Shaping a nanobody against Thf1

The chemical problem at this site was that oily and charged groups lay side by side. The target, the protein Thf1 from Cyanophyceae, offered helices and loops in which leucine, isoleucine, proline and tyrosine mingled with lysine, arginine and aspartate. Covering such a surface means pushing water aside, which is favorable over hydrocarbon but costly for any polar group left without a partner.

The target sequence was: MNPVRTLSATKAAFFSAYPRPINAVYRRVVEELLVELHLTTVNSTFVYDPFFALGLVTLYDGLMEAYHPPEQREAIFNALCKALHLKPEVLRKNARDLLELMGSGDPRQRLDLLCLKPEAEDVGGLKAILERMTQPPYAYSRVLAVGLYTAYEVVAKSLYEEPEERTRRFLENVVSKLPFSTERVRKDLELYRSSLDRMKQARAVVEEMVKAARRQQERRQSAASLPETSLGDPSKPGS

The starting binder, a nanobody, was: DVQLVESGGGLVQPGGSLRLSCAASESTISDYIMAWYRQGPGEQRELVAVINIDGSTNYADSVKGRFTISRDNAKNMVYLLMSNLRPEDTAVYYCNRILRTPWGQGTQVTVSS

In silico complex, binder last:
């Protein structure tokens, strides 16, 4: 009997593959993602598909968007994939190919395919993949939900202007055809968007703190270079 | 672009066996989800068997227990072992990787007495 990978083994493999410090703003996000992906991929009913690939890439790139330098962002991605026994080049190619396929041709025809309409012609095996999802066991995950939604958005943005309407239609017309809880999908998409907003806010706070620190340093340097003969003003507030 | 060439089809009696082969021009089929499809006369192309990146397999209900998909990564080959063939298995069989839209010529399988 082959043992299931432990979380501690996955974490050890990650830190072995990326032994450098992670920027403090992103450290918790990377750890949380590593744990989530570990639990998803060790599940005995986990099935790799192109929507999972798109979801993982979209989730990672969104959460790590502002990570610098880009070479370290990619190195962290590669280390995550290595720890999870996933190939980063394959994930990115599957994600790109899926987005390109969804963006080609008639958006309505692509939407009909995602909705598993009987008359929809299979393109690139997408209908077959979605039909496979209807056959348990097929493990659900937030990553899969993000991938399905991201692919849906490629076509839905050209058809429906309001983001809330696009989400509602996704749940009613795509998710409803799959054996996944609509409420769980809704909550997972909300958590995903909240995580993206949290990272955007954290980045903005750090950027303002850096700007404030630079202004303070410039003021102190300017004050230090002023001659003492600047009469009548011995008080120089730090601000 | 990858080229996929199917072979191994032929005429066989009901209950017989055939092994289909799919040769890939690309160096690494192990990085992709590979599949066999078939298209019978006047029918739409349908998925028959899938082999995932981790080696796990899935089959259409109509062929479960009779067909086996496999691959040899060293030879860059995908196979479909078909046993206990029935007249309704008569079709052109195609190999493709998931998300690829161009189709090869396929290989004809005819099951008839």
């Amino acid at each position: 009997m082959n043992p299931v990978r432990t979380l501690s083994a996955t974490k050890a493999a990650f830190f072995s593959a990326y032994p450098r410090p992670i920027n403090a703003v992103y450290r918790r996000v990377v750890e949380e993602l590593l744990v989530e992906l570990h639990l998803t991929t060790v599940n005995s009913t986990f099935v790799y598909d192109p929507f999972f690939a798109l979801g993982l890439v979209t989730l990672y790139d969104g959460l790590m968007e502002a990570y610098h330098p880009p070479e370290q962002r990619e190195a962290i991605f590669n280390a995550l994939c290595k720890a999870l026994h996933l190939k980063p080049e394959v994930l990115r190619k599957n994600a790109r190919d899926l987005l390109e396929l969804m963006g080609s041709g008639d958006p309505r025809q692509r939407l009909d395919l995602l909705c598993l309409k009987p008359e929809a012609e299979d393109v690139g095996g997408l209908k077959a993949i979605l039909e496979r999802m209807t056959q348990p066991p097929y493990a659900y995950s937030r990553v899969l939900a993000v991938g399905l939604y991201t692919a849906y958005e490629v076509v839905a943005k050209s058809l429906y202007e309001e983001p809330e309407e696009r989400t509602r239609r996704f749940l009613e017309n795509v998710v409803s055809k799959l054996p996944f809880s609509t409420e769980r999908v809704r909550k997972d998409l909300e958590l995903y968007r909240s995580s993206l907003d949290r990272m955007k806010q954290a980045r903005a706070v750090v950027e303002e703190m850096v700007k404030a620190a630079r202004r303070q340093q410039e003021r102190r340097q300017s004050a230090a270079s002023l001659p003492e003969t600047s009469l009548g003003d011995p008080s120089k507030p730090g601000s | 672009d990858v080229q996929l060439v199917e072979s191994g089809g032929g005429l066989v009696q009901p209950g017989g066996s055939l092994r289909l082969s799919c040769a890939a021009s690309e160096s690494t089929i192990s990085d992709y989800i590979m599949a066999w499809y078939r298209q019978g006369p006047g029918e739409q192309r349908e998925l028959v068997a899938v082999i995932n990146i981790d080696g796990s397999t899935n089959y259409a209900d109509s062929v479960k227990g009779r067909f086996t998909i496999s691959r040899d990564n060293a030879k860059n080959m995908v196979y479909l072992l078909m046993s206990n063939l029935r007249p309704e298995d008569t079709a052109v069989y195609y190999c493709n990787r998931i998300l690829r839209t161009p189709w090869g010529q396929g290989t004809q399988v005819t099951v008839s007495s």

All structures and outcomes here were computed, not measured, and real binding may differ. Residues are numbered sequentially along each chain, not by an antibody scheme. Each step began from the best design so far, which we will call the incumbent.

1. We begin in the binder's CDR3, with aspartate in place of Leu99. The leucine had rested against the target's Pro50, Asp97, Leu98 and Leu126, with a hydrogen bond from its backbone to that of the target's Gly124. The predicted outcome was a loss of binding, and the starting design stayed. No reliable arrangement of the complex emerged, probably because a carboxylate was costly to bury in a largely oily pocket beside another aspartate.

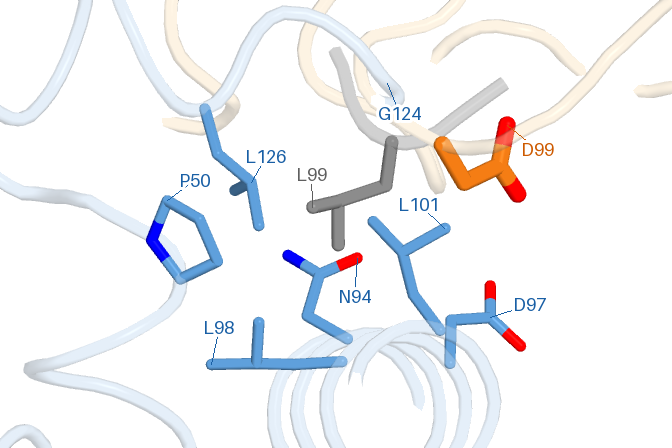
Aspartate (orange) in place of the binder's Leu99 (gray), with target residues in blue, including Pro50, Asp97, Leu98 and Leu126. The close-ups each come from a single predicted structure, whose polar contacts are dashed; the text goes by what most predictions agree on, which may be fewer bonds.

2. This step put phenylalanine in place of Leu99, the same pocket residue. On assessment, the binder was predicted to outperform the incumbent, and the mutation was carried forward. The ring kept the leucine's packing partners and added the target's Leu101, Gly124 and Gly125, although the backbone hydrogen bond disappeared. In the binder's framework, Tyr37 now bonded to the backbone of the target's Gly124, while Leu47 left the target's Ala128. The larger, flat side chain seemed to fill the pocket more fully.

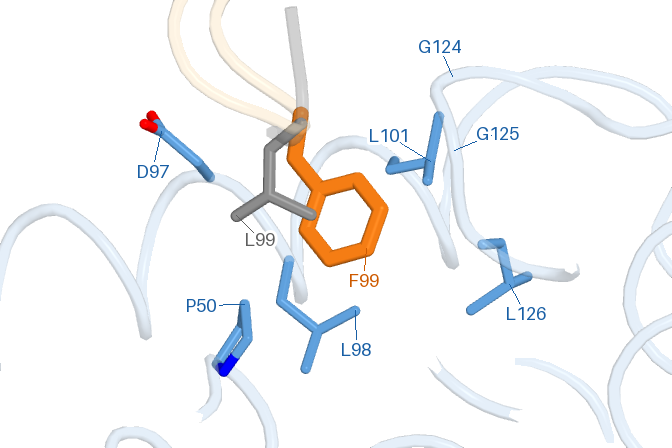
Phenylalanine in place of the binder's Leu99, among the target's Pro50, Asp97, Leu98, Leu101, Gly124, Gly125 and Leu126.

3. Two mutations came together: tyrosine in place of Asn58 in CDR2, and glutamate in place of Arg97 in CDR3. The asparagine had touched the target's Ala128, and the arginine had formed a salt bridge with the target's Asp97 while lying against its like-charged Lys93. Set against the target, this variant showed a loss in predicted affinity and was dropped. The tyrosine still touched Ala128. The glutamate paired with Lys93 and hydrogen-bonded to the target's Asn94, but now sat near Asp97, trading one repulsion for another. The binder's Asp54 and Ser56 also lost their bonds to the target's Arg132. Either change could have contributed.

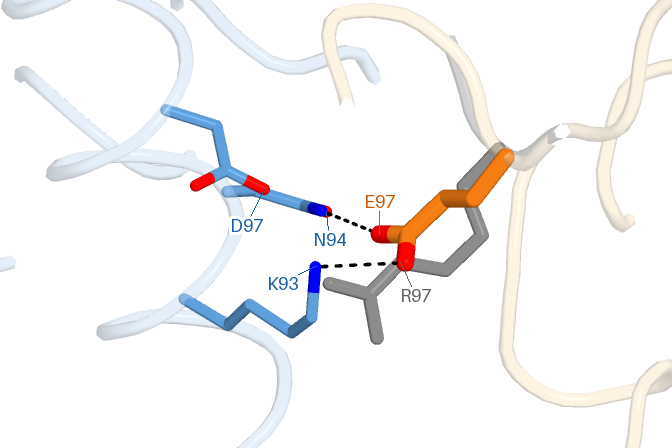
Glutamate in place of the binder's Arg97, beside the target's Lys93, Asn94 and Asp97.

4. Next, in CDR3, came leucine in place of Ile98 and tryptophan in place of Phe99. The isoleucine had lain on the target's Gly125 and Ile129, next to the phenylalanine in its pocket. The prediction was that, if tested, this pair should come out far behind the incumbent. The binder had no dependable placement. Tryptophan may have been too bulky for the pocket, but its effect could not be separated from that of its reshaped neighbor.

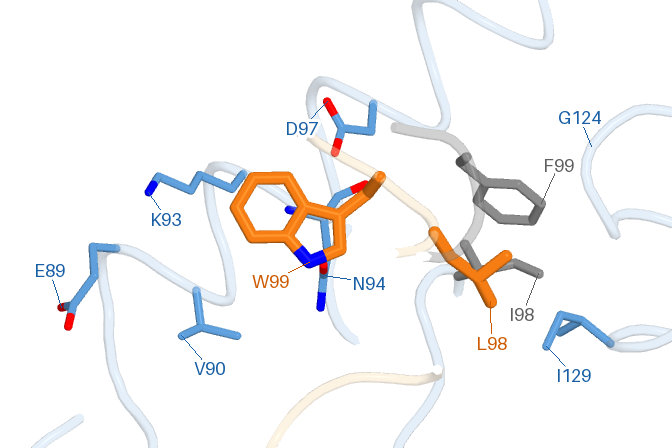
Leucine and tryptophan in place of the binder's Ile98 and Phe99, laid onto the earlier pose near the target's Lys93, Asn94, Asp97, Gly124 and Ile129.

5. Now consider alanine in place of Ile53, a CDR2 residue that had leaned on the target's Tyr48. When modeled, this mutation appeared to impair binding severely, and it was discarded. The docking became uncertain. A lone methyl group presumably could not cover the tyrosine ring as isoleucine had, suggesting that this small hydrophobic contact mattered a good deal.

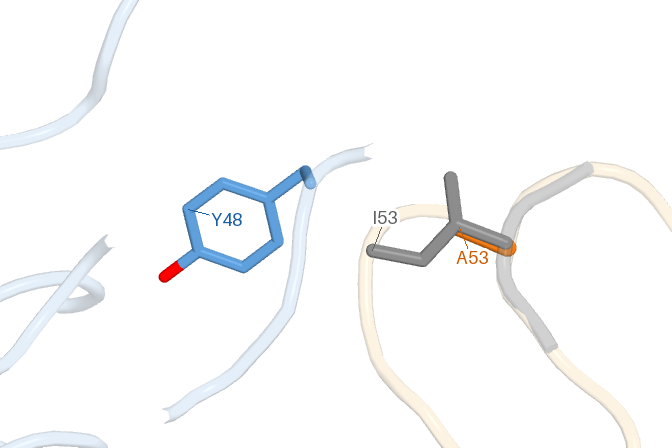
Alanine in place of the binder's Ile53, overlaid on the earlier pose beside the target's Tyr48.

6. The binder was changed by methionine in place of Tyr32 in CDR1 and methionine in place of Ile98. The tyrosine had covered the target's Val90 and Asn94, and the isoleucine its Gly125 and Ile129. What followed for predicted binding was a large impairment, with no trustworthy interface to inspect. Both positions remained able to make oily contacts, so perhaps the cost lay in exchanging firm shapes for flexible chains, at one site or both.

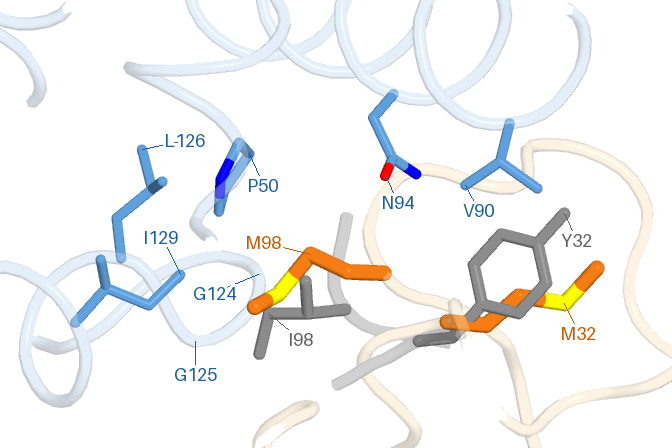
Methionines in place of the binder's Tyr32 and Ile98, with the target's Val90, Asn94, Gly125 and Ile129.

7. Here we had aspartate in place of Ile33 in CDR1 and aspartate in place of Ser56 in CDR2. The isoleucine had contacted the target's Pro50 and Ile129, and the serine had hydrogen-bonded to its Arg132. The computed outcome was a heavy loss of binding, and the incumbent stood. No clear binding mode remained. An acid near arginine is chemically reasonable, so a charge among nonpolar neighbors at position 33 was the likelier trouble, though this step could not prove it.

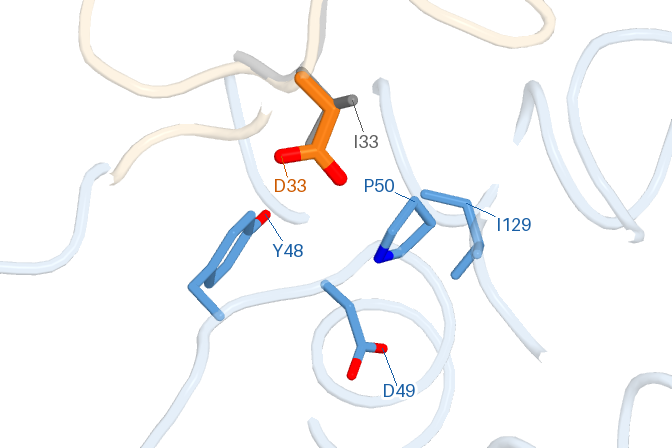
Aspartate in place of the binder's Ile33, laid onto the earlier pose with the target's Tyr48, Asp49, Pro50 and Ile129.

8. The next pair was tryptophan in place of Tyr32 and glutamate in place of Ser56. The tyrosine had sat on the target's Val90 and Asn94, and the serine had reached its Arg132. Once assessed, this binder was expected to underperform the incumbent by a wide margin. Its position on the target was unresolved. The wider ring may not have fitted against the helix, or the longer acid may have disturbed CDR2.

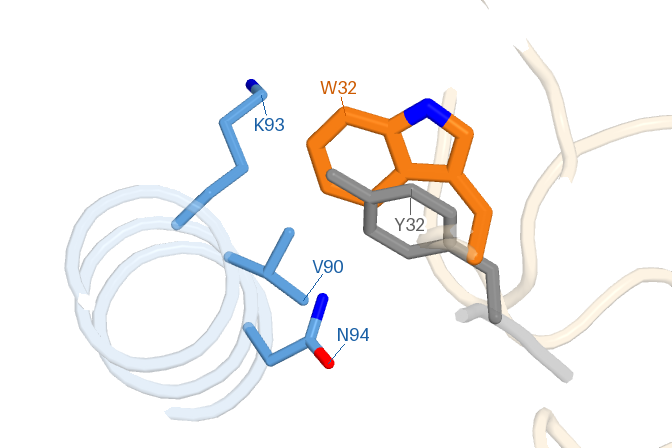
Tryptophan in place of the binder's Tyr32, near the target's Val90, Lys93 and Asn94.

9. Back in the pocket lined by the target's Pro50, Leu98, Leu101 and Leu126, the mutation was isoleucine in place of Phe99. Judged against the target, the variant showed a steep loss in computed affinity and was set aside. It gave no convincing complex, although its isomer leucine had occupied this pocket at the start. Oiliness alone was apparently insufficient: isoleucine branches right next to the backbone, which may have crowded the entrance and limited its reach.

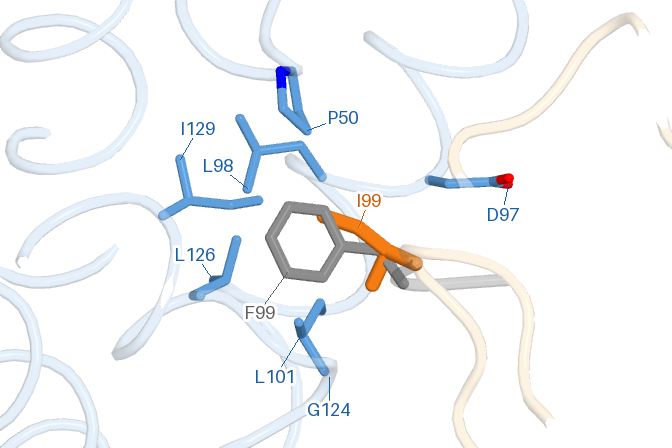
Isoleucine in place of the binder's Phe99, with the target's Pro50, Leu98, Leu101 and Leu126.

10. This step combined phenylalanine in place of Asp54 in CDR2 with tyrosine in place of Phe99. The aspartate had formed a salt bridge with the target's Arg132, while the old ring had filled the pocket. In a test, the variant would be expected to finish well behind the incumbent. With no settled pose, two explanations stayed open: the salt bridge had been removed, and a hydroxyl group had been added where it might find no partner.

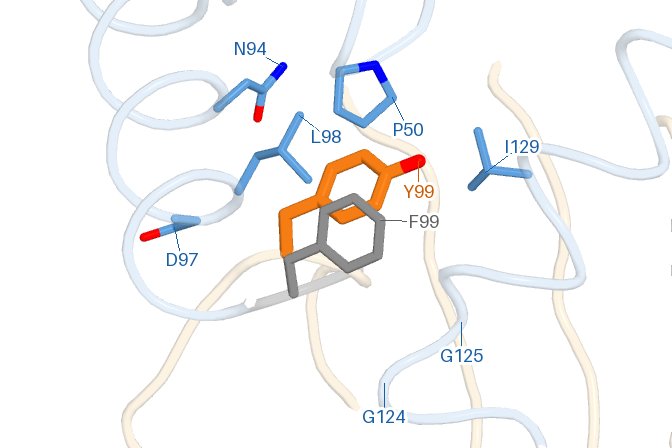
Tyrosine in place of the binder's Phe99, overlaid on the earlier pose near the target's Pro50, Asn94, Asp97 and Leu98.

11. In CDR1 came leucine in place of Asp31, which had touched the target's Lys87 and Val90 and formed a salt bridge with that lysine. As modeled, the mutation appeared to weaken binding greatly, and it was not kept. The binder could not be placed with confidence. Leucine might have suited the valine, but it could not answer the lysine's charge, so the ion pair was probably the valuable part.

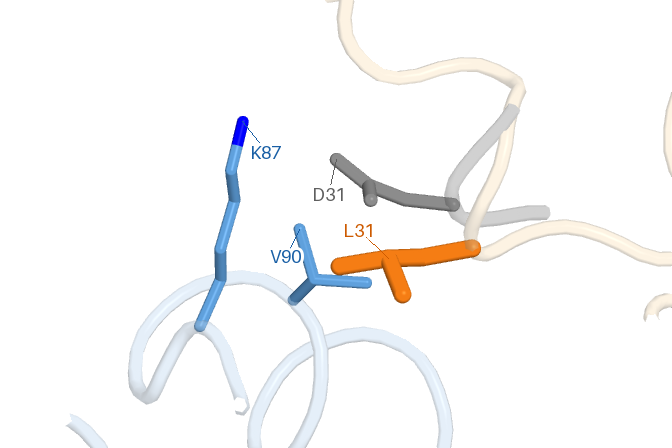
Leucine in place of the binder's Asp31, beside the target's Lys87 and Val90.

12. One residue along, the binder received glutamine in place of Tyr32, the ring on the target's Val90 and Asn94. The predicted consequence was a sharp impairment, and the complex was left ill defined. Here the position had changed alone, so the tyrosine itself evidently mattered. Glutamine could offer hydrogen bonds, but likely not the broad face that had lain along the helix.

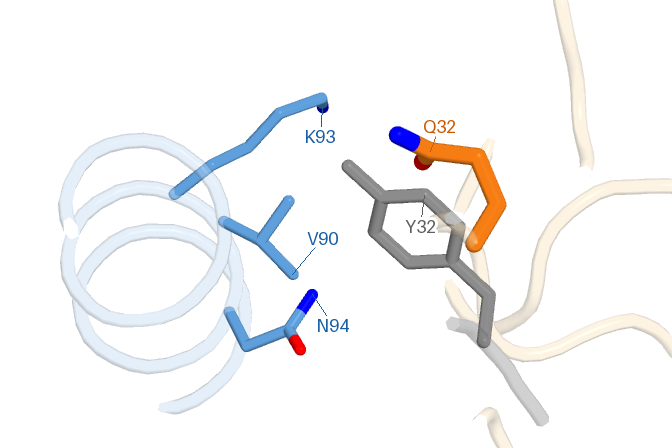
Glutamine in place of the binder's Tyr32, with the target's Val90, Lys93 and Asn94.

13. Then came histidine in place of Ile98, the CDR3 residue against the target's Gly125 and Ile129. The modeled outcome was a large loss of binding, and the incumbent remained. There were no reliable new contacts to read. A flat, polar ring was plausibly a poor substitute for compact hydrocarbon in the close quarters beside a glycine.

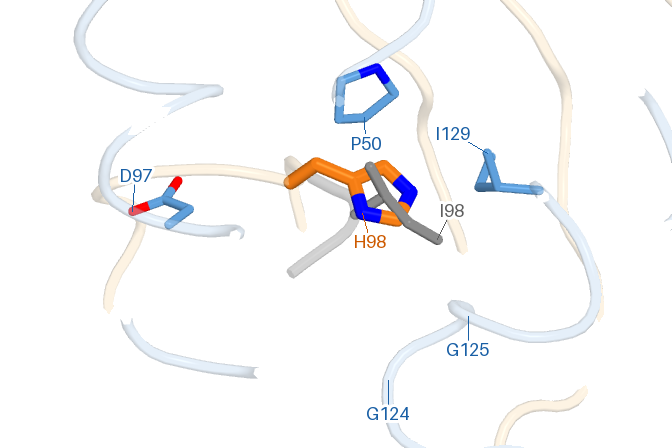
Histidine in place of the binder's Ile98, laid onto the earlier pose near the target's Gly124, Gly125 and Ile129.

14. In CDR2, the mutation was tryptophan in place of Val50, which had only grazed the target's Ala128. On assessment, the binder was predicted to outperform the incumbent by far, and it took over. The indole lay against the target's Ile129 and Arg132. Elsewhere, the binder's Tyr32 gained contact with the target's Lys93, its Ile33 left the target's Ile129 and met Tyr48, and its Asn52 hydrogen-bonded to that tyrosine's backbone. The binder's Asp54 and Ser56 gave up their bonds to Arg132. The large ring probably filled underused space, offering a face that suited both hydrocarbon and arginine and more than repaying those bonds.

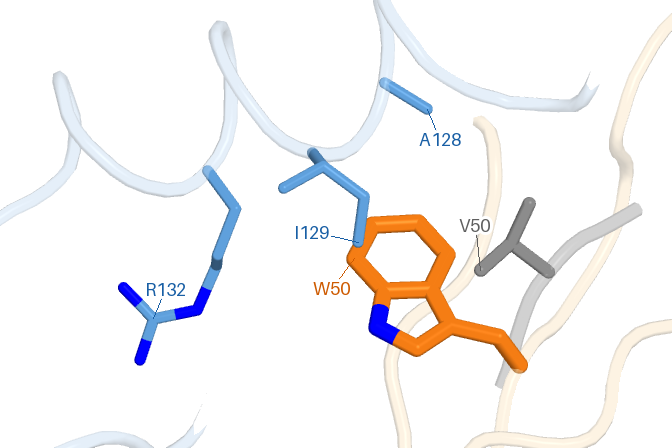
Tryptophan in place of the binder's Val50, with the target's Ala128, Ile129 and Arg132.

15. On that background came alanine in place of Ser56 and methionine in place of Phe99. The serine now had no consistent partner, while the phenylalanine occupied its pocket and also touched the target's Ile129. Set against the target, the variant showed a gain in predicted affinity, and both mutations were carried forward. The alanine made no lasting contact either. The methionine nestled among the target's Pro50, Asn94, Asp97, Leu98, Leu101 and Leu126 and restored the backbone hydrogen bond to its Gly124, as the binder's Tyr37 shifted from that glycine to Gly125. A pliable chain may have let the loop settle while still filling the pocket, but neither mutation was tried alone.

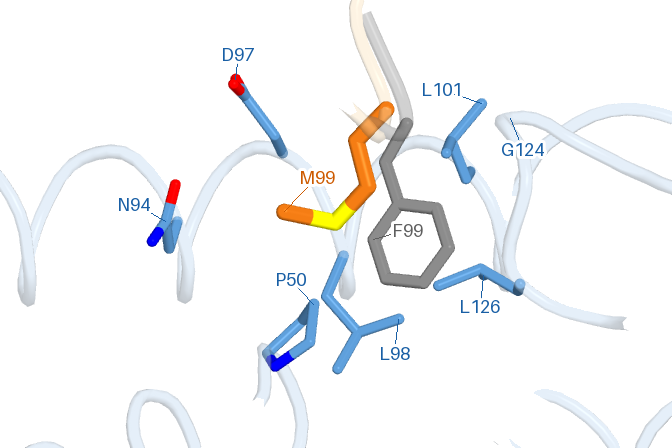
Methionine in place of the binder's Phe99, among the target's Pro50, Asn94, Asp97, Leu98, Leu101, Gly124 and Leu126.

16. Another pair put alanine in place of Tyr32 and histidine in place of Asn52. The tyrosine had spanned the target's Val90, Lys93 and Asn94, and the CDR2 asparagine had touched the target's Tyr48 and bonded to its backbone. In the modeling, these mutations appeared to damage binding badly, and they were dropped. No credible pose resulted. Losing the ring fitted the earlier results at position 32, though histidine might also have spoiled the hydrogen bond.

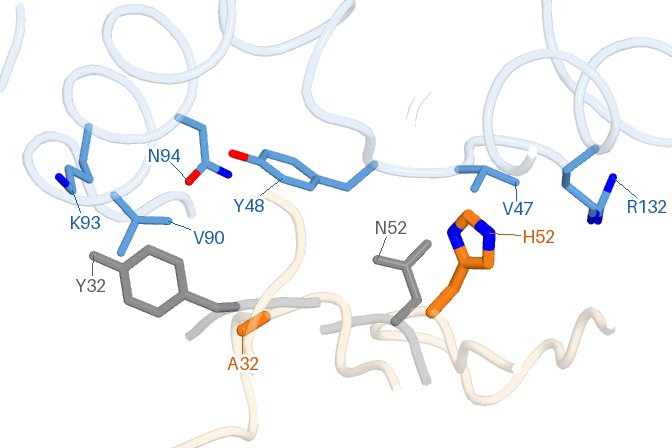
Alanine and histidine in place of the binder's Tyr32 and Asn52, with the target's Tyr48, Val90, Lys93 and Asn94.

17. The binder was altered by asparagine in place of Ile33, the CDR1 residue now resting on the target's Tyr48. What followed was a major impairment of computed binding, and the incumbent held. The docking was again doubtful. Asparagine carries no charge, so losing hydrophobic packing seemed enough to cause harm here.

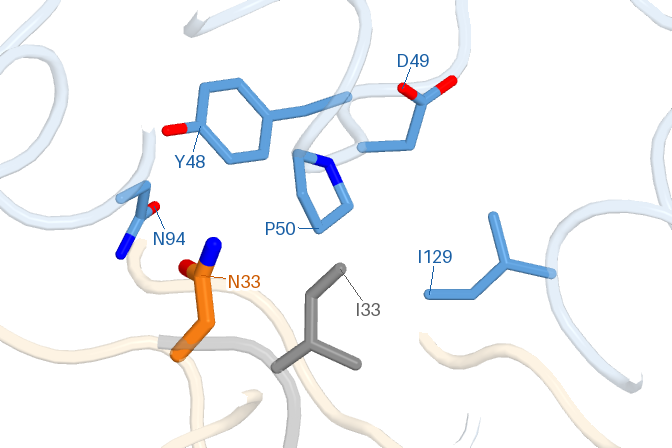
Asparagine in place of the binder's Ile33, near the target's Tyr48, Asp49 and Pro50.

The best design overall came from step 15, with tryptophan in place of Val50, alanine in place of Ser56 and methionine in place of Leu99. It was predicted to bind far better than the start, through a confidently modeled interface.

Its sequence was: DVQLVESGGGLVQPGGSLRLSCAASESTISDYIMAWYRQGPGEQRELVAWINIDGATNYADSVKGRFTISRDNAKNMVYLLMSNLRPEDTAVYYCNRIMRTPWGQGTQVTVSS

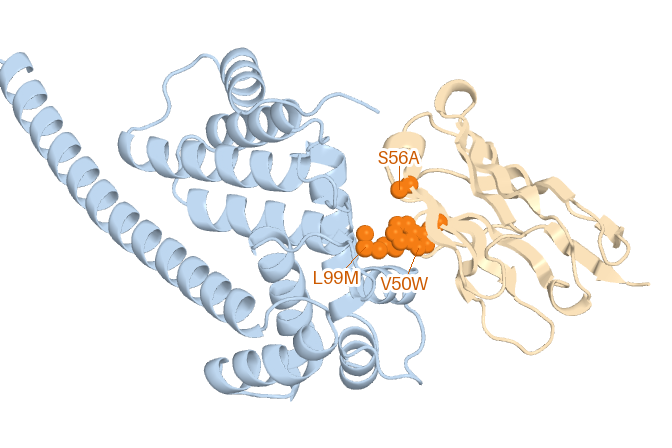
The whole final complex, with the target pale blue, the binder pale orange and the side chains that differ from the start as orange spheres.

So what did this target want? At binder position 99, the predictions favored a nonpolar side chain, unbranched near the backbone, in the pocket formed by the target's Pro50, Leu98, Leu101 and Leu126. Phenylalanine improved on leucine, and methionine, accompanied by alanine at 56, did better still. They also favored tryptophan at binder position 50, against the target's Ile129 and Arg132.

Around these, they favored keeping the binder's Asp31 as an acid for the target's Lys87, its Tyr32 as a ring along the helix bearing Val90, its Ile33 and Ile53 as hydrocarbon on the target's Tyr48, and its Ile98 against the target's Gly125. They argued against charge or early branching in the pocket, polar residues at binder positions 33 and 98, trimming position 53, and giving up the acid at 31 or the tyrosine at 32. Bulkier rings at 32 and 99 and a charge reversal at 97 also looked unpromising, though each was seen only alongside another mutation.